An arginine on one helix of the target, its positive charge set beside a patch of hydrophobic side chains, was the most distinctive residue of this site. The target was an OmpR/PhoB-type domain-containing protein from Streptosporangiaceae, possibly just one domain of it, and the binder was a 125-residue nanobody. All structures and binding changes here came from a prediction model, and nothing was measured at the bench.

Target sequence: MRFLLLGHFEIHHPDGGLLAVTRIKHRQLLALLLLDSPHAVSTDRCMTTLWGEHAPPSARRNLQTYVAELRKGLASSGVSIETVPGGYRVTDVADHLDLSAFESMRSRAAMALSARDDAVGVHLLRNALDLWRGSALQDLVDSSEALRNAATQLNERRMAAVGDFASGCIRLGAYEDAVDQLQIAVAWAPLREDLRARLMLALHKSGRRAEALLAYHDCRAALVERIGVGPSQALTSLHNRVLMEDPSL

Starting nanobody: QVQLVESGGGSVQAGGSLRLSCAASGNVSSLNLMGWFRQGPGKEREGVASIVTSDGRTYYTDSVKGRFTISQDNAKNTIYLQMNSLKPEDTAMYFCAGLNVNSKYPGRHGGYDYWGRGTQVTVSS

In silico complex, binder last:
């Protein structure tokens, strides 16, 4: 049994099929329990995640019914929902979550990069980033502010992983690998000047100076259009150094 | 459940060449990255070269670029290190290492999970 949170929420049967948990409230509740595993989620957090401030009078009974129905749907999976004082939890799911694999590889990569083993770090981060199929919890966030906030935090961790990957690639001279990931990342987060700076540097070091200058201008245009400001001094300084072919880059 | 066995070490004069081999056995399909490390007398272990087993992508430390080449033979589950233009500074015990990105209990040395016992390379002036 596999649970895929790094994109559209998917539940994969051991035989390679998709397990159909199709009701949105069931999917939201299961995702919440998986996100907090192995820790319990309080009844109040379950209700807030499912209904926000608009819980019906029957919300507590509905939650109990949803848990019972999820237990039925998971009965053959080896994963169970435990009732505990004040809430619910799932345990022993680390081997079943793409999120757990992502965080494990990201943590190992951080250790490798700090020990200056950039080849290991970059390889781990590439495999971690390949787990992503889209924005985290993509199908669950429109009707749940709590899951939208969780997805935002997960997507920020993805962007941090891209930043670390790109920095490692640049140190290895693997500029094309850095550019490939950074181009995807700046499309998702066009206002992230730190990612833009890494993209400009990778392009410049690979001899793609004109593209580095265009990447700066794309960021400037996005900043002006969306928030009415120009780029930071740090990004403007990098742009000038690329323009002047500063040999210290 | 992976065993790594190095061979091909020995003594050579400066300017000479050696080829190291590392044969992997056991659950070899789990290895995603393989590489060579070396440790000289009184020095810390340092990375030399790495290869991604699925696509053949390679990485080298600066001191060996242009002189050393890492390669693989997937049919034999073996990686090689061709060492040309050897210098006395290359004198070290050379270790093969392997990484499983899905390991629950990652190793301690540079993030690699599996290590061979090493093979000695001695370069005389």
């Amino acid at each position: 049994m596999r649970f895929l949170l790094l994109g559209h929420f998917e539940i994969h049967h051991p035989d390679g099929g998709l397990l159909a948990v199709t009701r949105i409230k069931h999917r939201q509740l299961l995702a919440l329990l998986l996100l907090d595993s192995p820790h319990a989620v309080s009844t109040d957090r379950c209700m807030t995640t499912l209904w926000g401030e608009h819980a019906p009078p029957s919300a507590r009974r509905n939650l109990q019914t949803y848990v019972a129905e999820l237990r039925k749907g998971l009965a053959s999976s080896g994963v169970s929902i435990e009732t505990v004082p004040g809430g619910y939890r799932v345990t022993d799911v680390a081997d079943h979550l793409d999120l757990s694999a992502f965080e494990s590889m990201r943590s190992r990569a951080a250790m490798a990069l700090s020990a200056r083993d950039d080849a290991v770090g970059v390889h781990l981060l590439r495999n971690a980033l390949d787990l992503w199929r889209g924005s985290a919890l993509q199908d669950l966030v429109d009707s749940s502010e709590a899951l939208r906030n969780a997805a935002t935090q997960l997507n920020e961790r993805r962007m941090a992983a891209v930043g670390d990957f790109a920095s490692g690639c640049i140190r290895l001279g693997a500029y094309e690998d850095a550019v490939d990931q950074l181009q995807i990342a700046v499309a998702w987060a066009p206002l992230r000047e730190d990612l833009r700076a890494r993209l400009m540097l990778a392009l410049h070091k690979s001899g793609r100076r004109a593209e580095a200058l265009l990447a700066y201008h794309d960021c400037r245009a996005a900043l002006v259009e969306r928030i009415g400001v120009g780029p930071s001094q740090a990004l403007t300084s990098l742009h000038n150094r690329v323009l002047m072919e500063d040999p210290s880059l | 459940q992976v065993q790594l066995v190095e061979s091909g070490g020995g003594s050579v004069q400066a300017g000479g060449s050696l080829r190291l081999s590392c044969a992997a056995s056991g659950n070899v399909s789990s290895l995603n990255l393989m590489g060579w490390f070396r440790q000289g007398p009184g020095k810390e272990r340092e990375g030399v070269a790495s290869i991604v087993t699925s696509d053949g992508r390679t990485y080298y430390t600066d001191s060996v670029k242009g002189r050393f080449t890492i390669s693989q033979d997937n049919a034999k589950n073996t990686i090689y290190l061709q060492m040309n233009s050897l210098k006395p500074e290359d004198t070290a015990m050379y270790f093969c290492a392997g990484l499983n990105v899905n390991s629950k209990y990652p190793g301690r040395h540079g993030g690699y999970d599996y290590w061979g016992r090493g093979t000695q390379v001695t370069v005389s002036s």

Numbering runs sequentially along each chain, without an antibody scheme. In the starting model, the nanobody's CDR3 met that arginine, target Arg108, and covered target Met105, Val120 and Leu124. CDR1 lay against target Val120 and His123, while CDR2 reached toward target Arg126 and Asp177. Every mutation was made in the nanobody, on the best design so far, which I call the incumbent.

The first design, p.Asp113Lys in CDR3, was strongly disfavored by the calculation. Asp113 had formed a salt bridge with target Arg108, and with lysine there the model could not place the nanobody reliably. The likely reason was that reversing the charge turned an attraction into a repulsion.

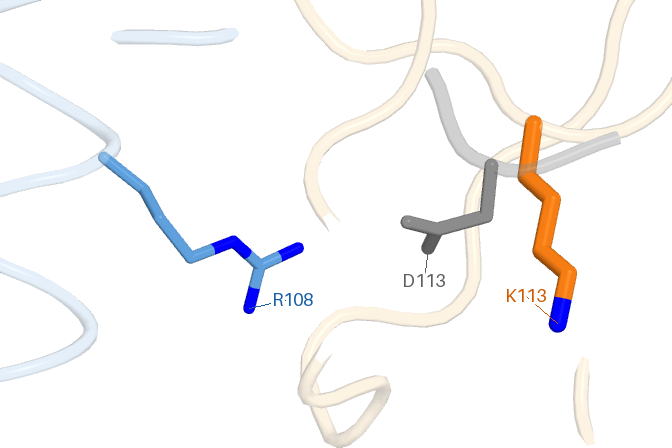
The p.Asp113Lys mutation beside target Arg108, with the old side chain in gray, the new one in orange and target residues in blue. Throughout, dashed lines are the polar contacts of just the one model drawn; the text follows the consensus of the predictions, so the two can differ.

With p.Asn100Arg, also in CDR3, the calculation went heavily against the design. The backbone at this position still hydrogen-bonded to target Arg108, and nanobody Val101 gained contact with target His123, but nanobody Pro106 came away from the target arginine. A long, positive side chain may have unsettled the loop near a like charge, although the contacts did not establish that.

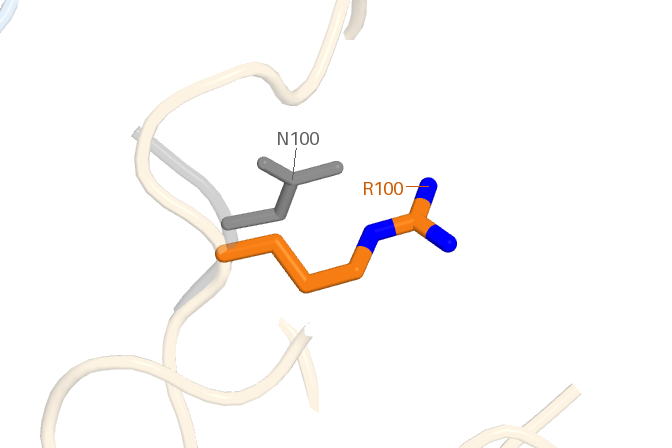
The p.Asn100Arg mutation, with no target residue near enough to be drawn.

Combining p.Val52Leu in CDR2 with p.Val101Tyr and p.Pro106Trp in CDR3 gave a design that was plainly disfavored. Val52 had rested on target His123, Val101 on target Met105, Leu124 and Asn127, and Pro106 on target Arg108. The nanobody now adopted another pose: Leu52 only grazed target Met105 and Leu131, Tyr101 moved to target Ala101 and Ser104, and Trp106 lay across target Ser107, Arg108 and Met111. The larger side chains perhaps outgrew the original fit, but none could be blamed individually.

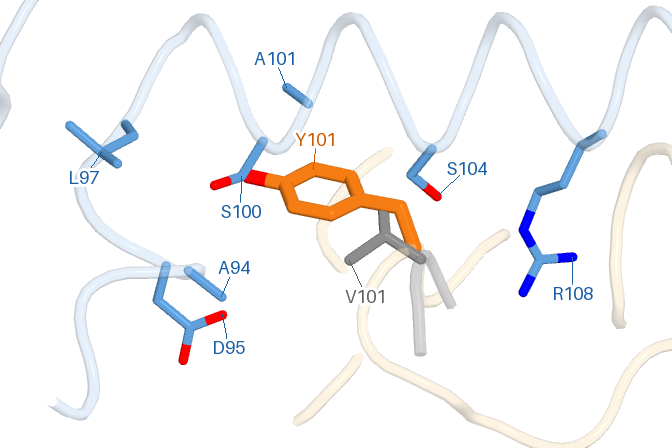
The p.Val101Tyr mutation among target residues including Asp95, Ala101, Ser104 and Arg108, with the old nanobody overlaid on the new pose.

The CDR3 combination p.Gly107Pro, p.Arg108Pro and p.His109Gly was clearly favored by the calculation and became the incumbent. None of the original three residues, including the nanobody's own Arg108, had made lasting contact with the target. Afterward, Pro107 brushed target Arg108, Gly109 brushed target Met111 and Ala112, and Pro108 still had no stable partner. Nanobody Leu99 also gained contact with target Arg108.

With so little new direct contact, I suspect an effect on loop shape, since proline restricts the backbone and glycine permits tight turns. Removing a positive charge near the target arginine may also have helped. All three mutations were carried forward, their separate contributions unknown.

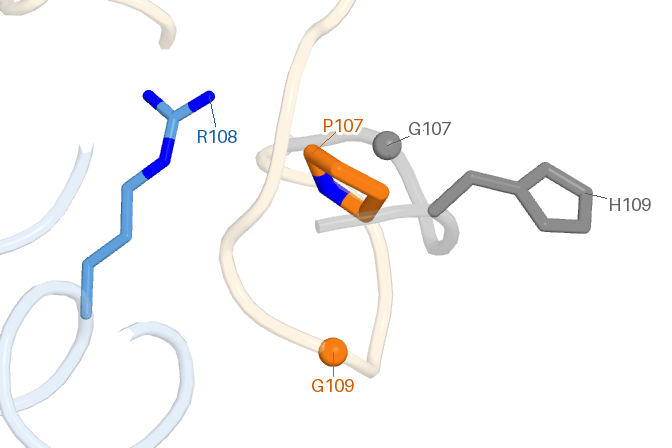
The p.His109Gly and p.Gly107Pro mutations near target Arg108, with the old nanobody overlaid on the new pose.

On that background, p.Gly111Trp was sharply disfavored. In the incumbent, the backbone of this CDR3 glycine hydrogen-bonded to target Arg108, whereas tryptophan lay against target Ala112 and Ala115 instead. Nanobody Gly110 lost its own backbone bond to the arginine, and nanobody Leu99 traded target Arg108 and Val120 for Leu124. The bulky ring apparently found new surface at the cost of the loop's close approach to the arginine.

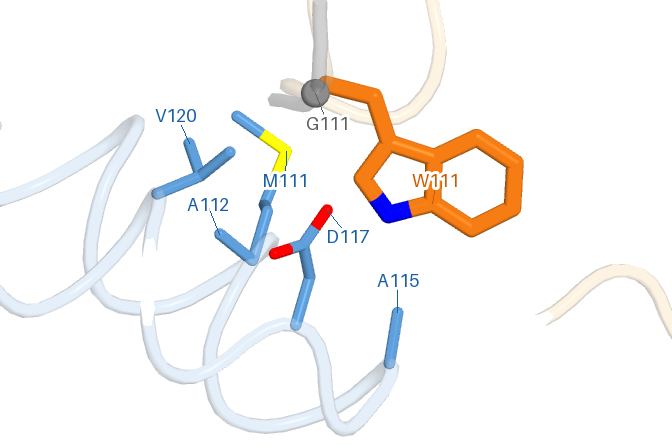
The p.Gly111Trp mutation with target Met111, Ala112, Ala115, Asp117 and Val120.

In CDR1, the calculation strongly disfavored p.Leu33His. Leucine had sat against target Val120 and His123, and the histidine design had no dependable docking arrangement. A flat, polar ring was probably a poor substitute for a branched aliphatic group next to the valine.

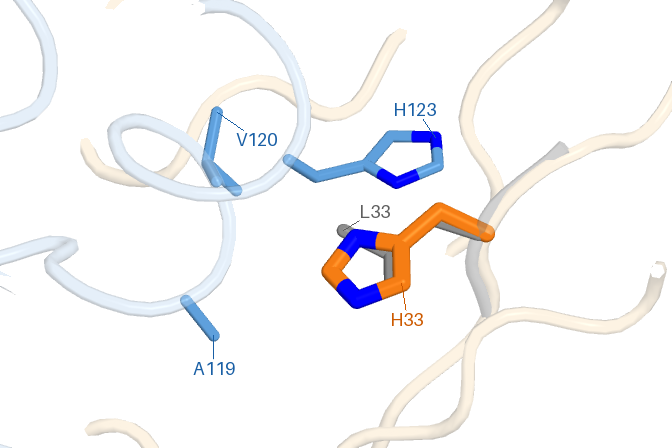
The p.Leu33His mutation, overlaid on the earlier pose, with target Ala119, Val120 and His123.

The CDR3 mutation p.Leu99Tyr was disfavored by a wide margin. Leucine had touched target Arg108 and Val120, while tyrosine kept Val120 and reached Leu124 instead. New hydrogen bonds joined nanobody Asn32 to target His123 and the nanobody Val101 backbone to target Arg108. However, nanobody Asn100, Gly110 and Gly111 all lost their backbone bonds to that arginine, suggesting that the ring disturbed a loop arrangement that leucine had supported.

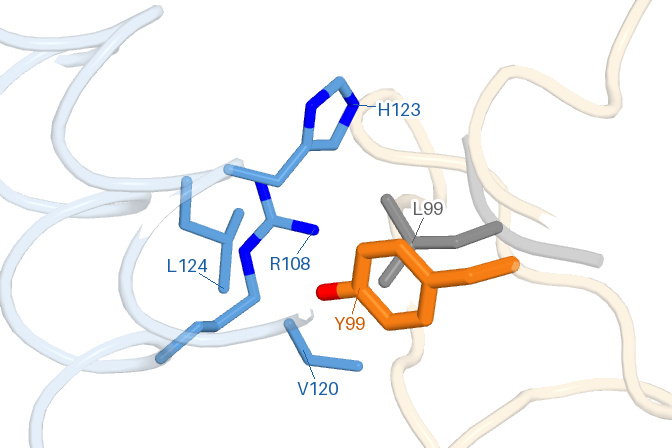
The p.Leu99Tyr mutation with target Arg108, Val120, His123 and Leu124.

For p.Gly110Val, the calculation also came out far below the incumbent. The glycine's backbone bond to target Arg108 gave way to glancing contacts with target Asp117 and Val120. Nanobody Val101 gained a backbone bond to the arginine, but nanobody Leu99 left target Arg108 and Val120, and nanobody Arg57 no longer lay against target Arg126. This stretch of CDR3 may have needed the compactness or backbone freedom of glycine.

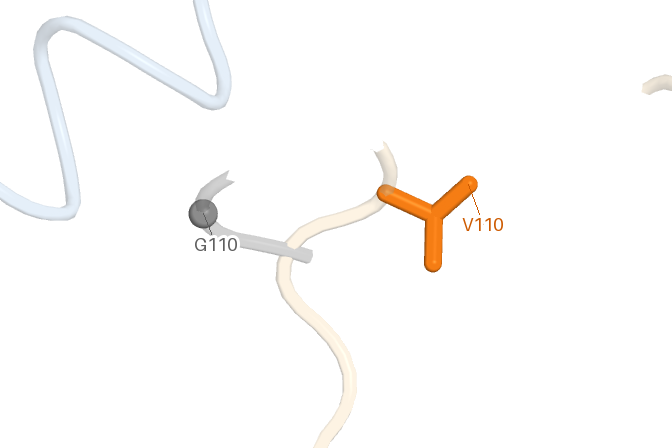
The p.Gly110Val mutation, with the old nanobody overlaid on the new pose and no target residue within drawing range.

A design carrying p.Ser50Tyr, p.Ser103Val and p.Gly110Ala was heavily disfavored. Ser50 in CDR2 and Ser103 in CDR3 had only skimmed target Ala119 and Arg108, respectively, while Gly110 had bonded to the arginine through its backbone. The model settled on no trustworthy pose. The result was consistent with a need for glycine at position 110, but either serine replacement could also have been responsible.

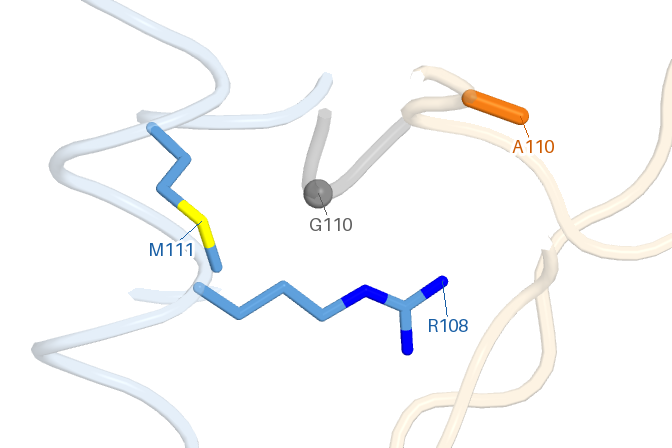
The p.Gly110Ala mutation, overlaid on the earlier pose, with target Arg108 and Met111.

In CDR2, p.Arg57Tyr was strongly disfavored by the calculation. Arg57 had lain against target Arg126, despite their like charges, while forming a salt bridge with target Asp177. Arginines can stack their flat ends together, especially when a nearby carboxylate offsets the charge. Tyrosine could not supply that salt bridge, which may explain why its complex was too uncertain to interpret.

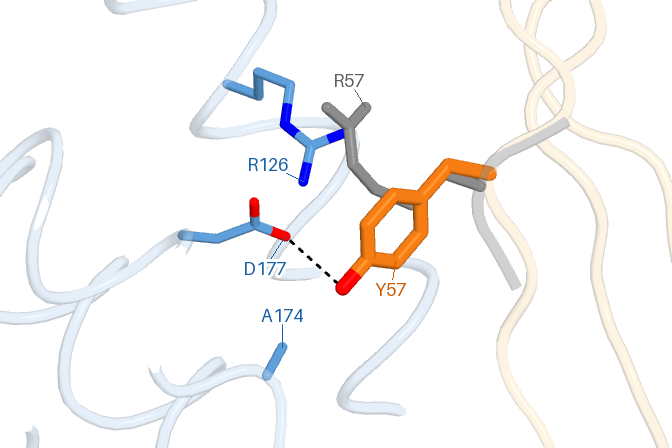
The p.Arg57Tyr mutation with target Arg126, Ala174 and Asp177.

Together, p.Pro107Gly, p.Pro108Ser and p.Tyr112Phe in CDR3 were greatly disfavored. Pro107 had lightly touched target Arg108, Pro108 had lacked a consistent partner, and Tyr112 had rested on target Val120. No convincing placement emerged afterward. Losing the prolines may have loosened the loop, but the simultaneous loss of the tyrosine hydroxyl left that untested.

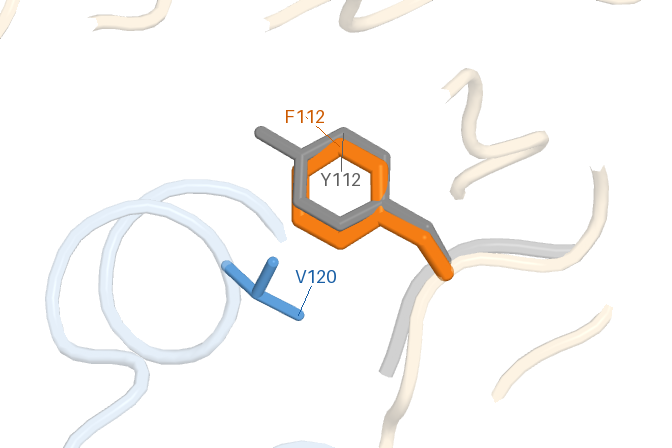
The p.Tyr112Phe mutation, overlaid on the earlier pose, with target Val120.

The calculation weighed heavily against p.Arg57Ile. Isoleucine made only faint contact with target Arg126, and the salt bridge to target Asp177 was gone. As with tyrosine, relieving the like-charge pairing seemed to be worth less than keeping a long, positive side chain that reached the aspartate.

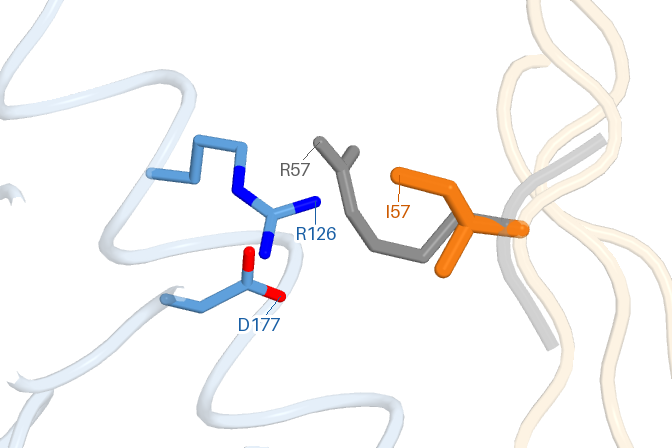
The p.Arg57Ile mutation with target Arg126 and Asp177.

The CDR1 mutation p.Asn32Ser was clearly favored, and this design took over as the incumbent. Asn32 had by then been only grazing target His123, whereas serine hydrogen-bonded to it. The shorter side chain plausibly put its polar group at a better distance from the histidine. The predicted gain came despite nanobody Tyr59 losing its hydrogen bond to target Arg126.

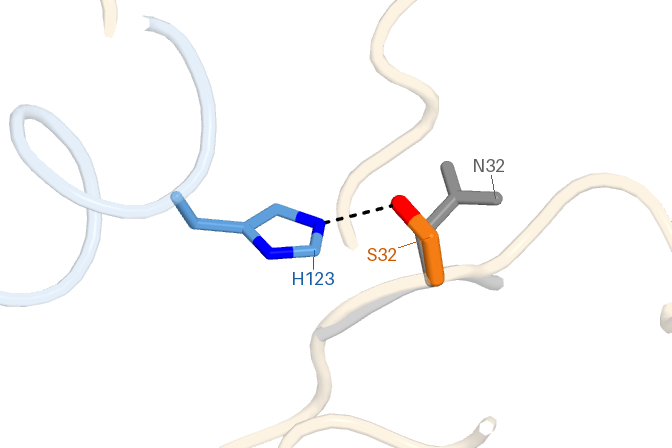
The p.Asn32Ser mutation with target His123.

Against the new incumbent, p.Leu33Phe, p.Arg57His and p.Leu99Gln together were strongly disfavored. They replaced the leucine on target Val120 and His123, the arginine bridging to target Asp177, and the leucine on target Arg108 and Val120. The model found no reliable pose. Each position had already resisted a single substitution, so several losses may have contributed, but their shares could not be separated.

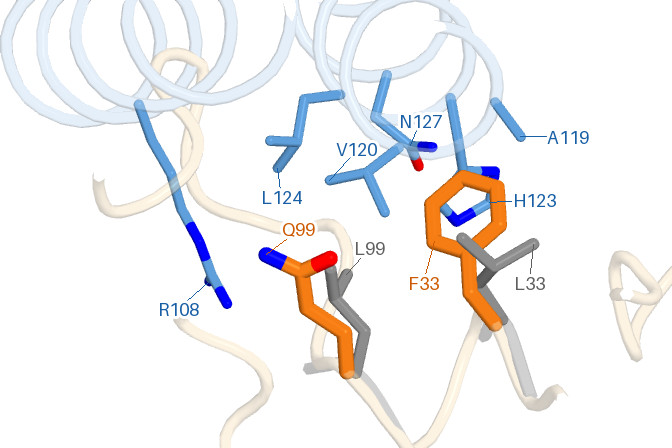
The p.Leu99Gln and p.Leu33Phe mutations, overlaid on the earlier pose, with target residues including Arg108, Val120, His123 and Leu124.

In CDR2, p.Ser50Pro left the calculation essentially unchanged, so the incumbent stayed. Proline sat more fully against target Ala119 than serine had, but nanobody Tyr59 lost contact with that same alanine. One contact seemed simply to have replaced another.

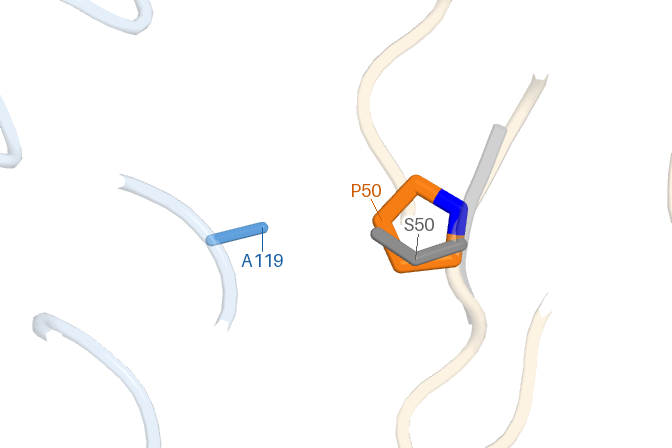
The p.Ser50Pro mutation with target Ala119.

The best design overall carried p.Asn32Ser, p.Gly107Pro, p.Arg108Pro and p.His109Gly. The calculation favored it strongly over the starting nanobody, and its interface was predicted with confidence.

Final nanobody: QVQLVESGGGSVQAGGSLRLSCAASGNVSSLSLMGWFRQGPGKEREGVASIVTSDGRTYYTDSVKGRFTISQDNAKNTIYLQMNSLKPEDTAMYFCAGLNVNSKYPPPGGGYDYWGRGTQVTVSS

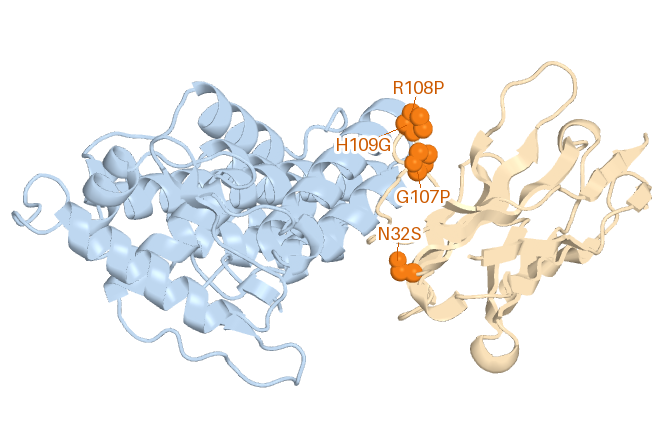
The whole final complex, with the target in pale blue, the nanobody in pale orange and side chains differing from the start as orange spheres.

What the predictions favored above all was a CDR3 fitted closely around target Arg108. That meant an acidic side chain at nanobody position 113, backbone hydrogen bonds from Asn100, Gly110 and Gly111, and the Pro-Pro-Gly segment at 107 to 109, supported only as a group. For the surface around target Val120, they favored leucines at nanobody positions 33 and 99. Target His123 suited a small hydrogen-bonding serine at 32, and target Asp177 suited an arginine at 57. Nanobody Val52, Val101, Pro106 and Tyr112 added nonpolar contact but were never changed alone, while the contacts of Tyr59 and the Lys104 salt bridge to target Asp95 were never directly tested.

The predictions argued against positive charge at nanobody positions 100 and 113, bulky replacements for the glycines at 110 and 111, rings in place of either leucine, and giving up Arg57. Extra contact did not pay when it displaced the loop from target Arg108.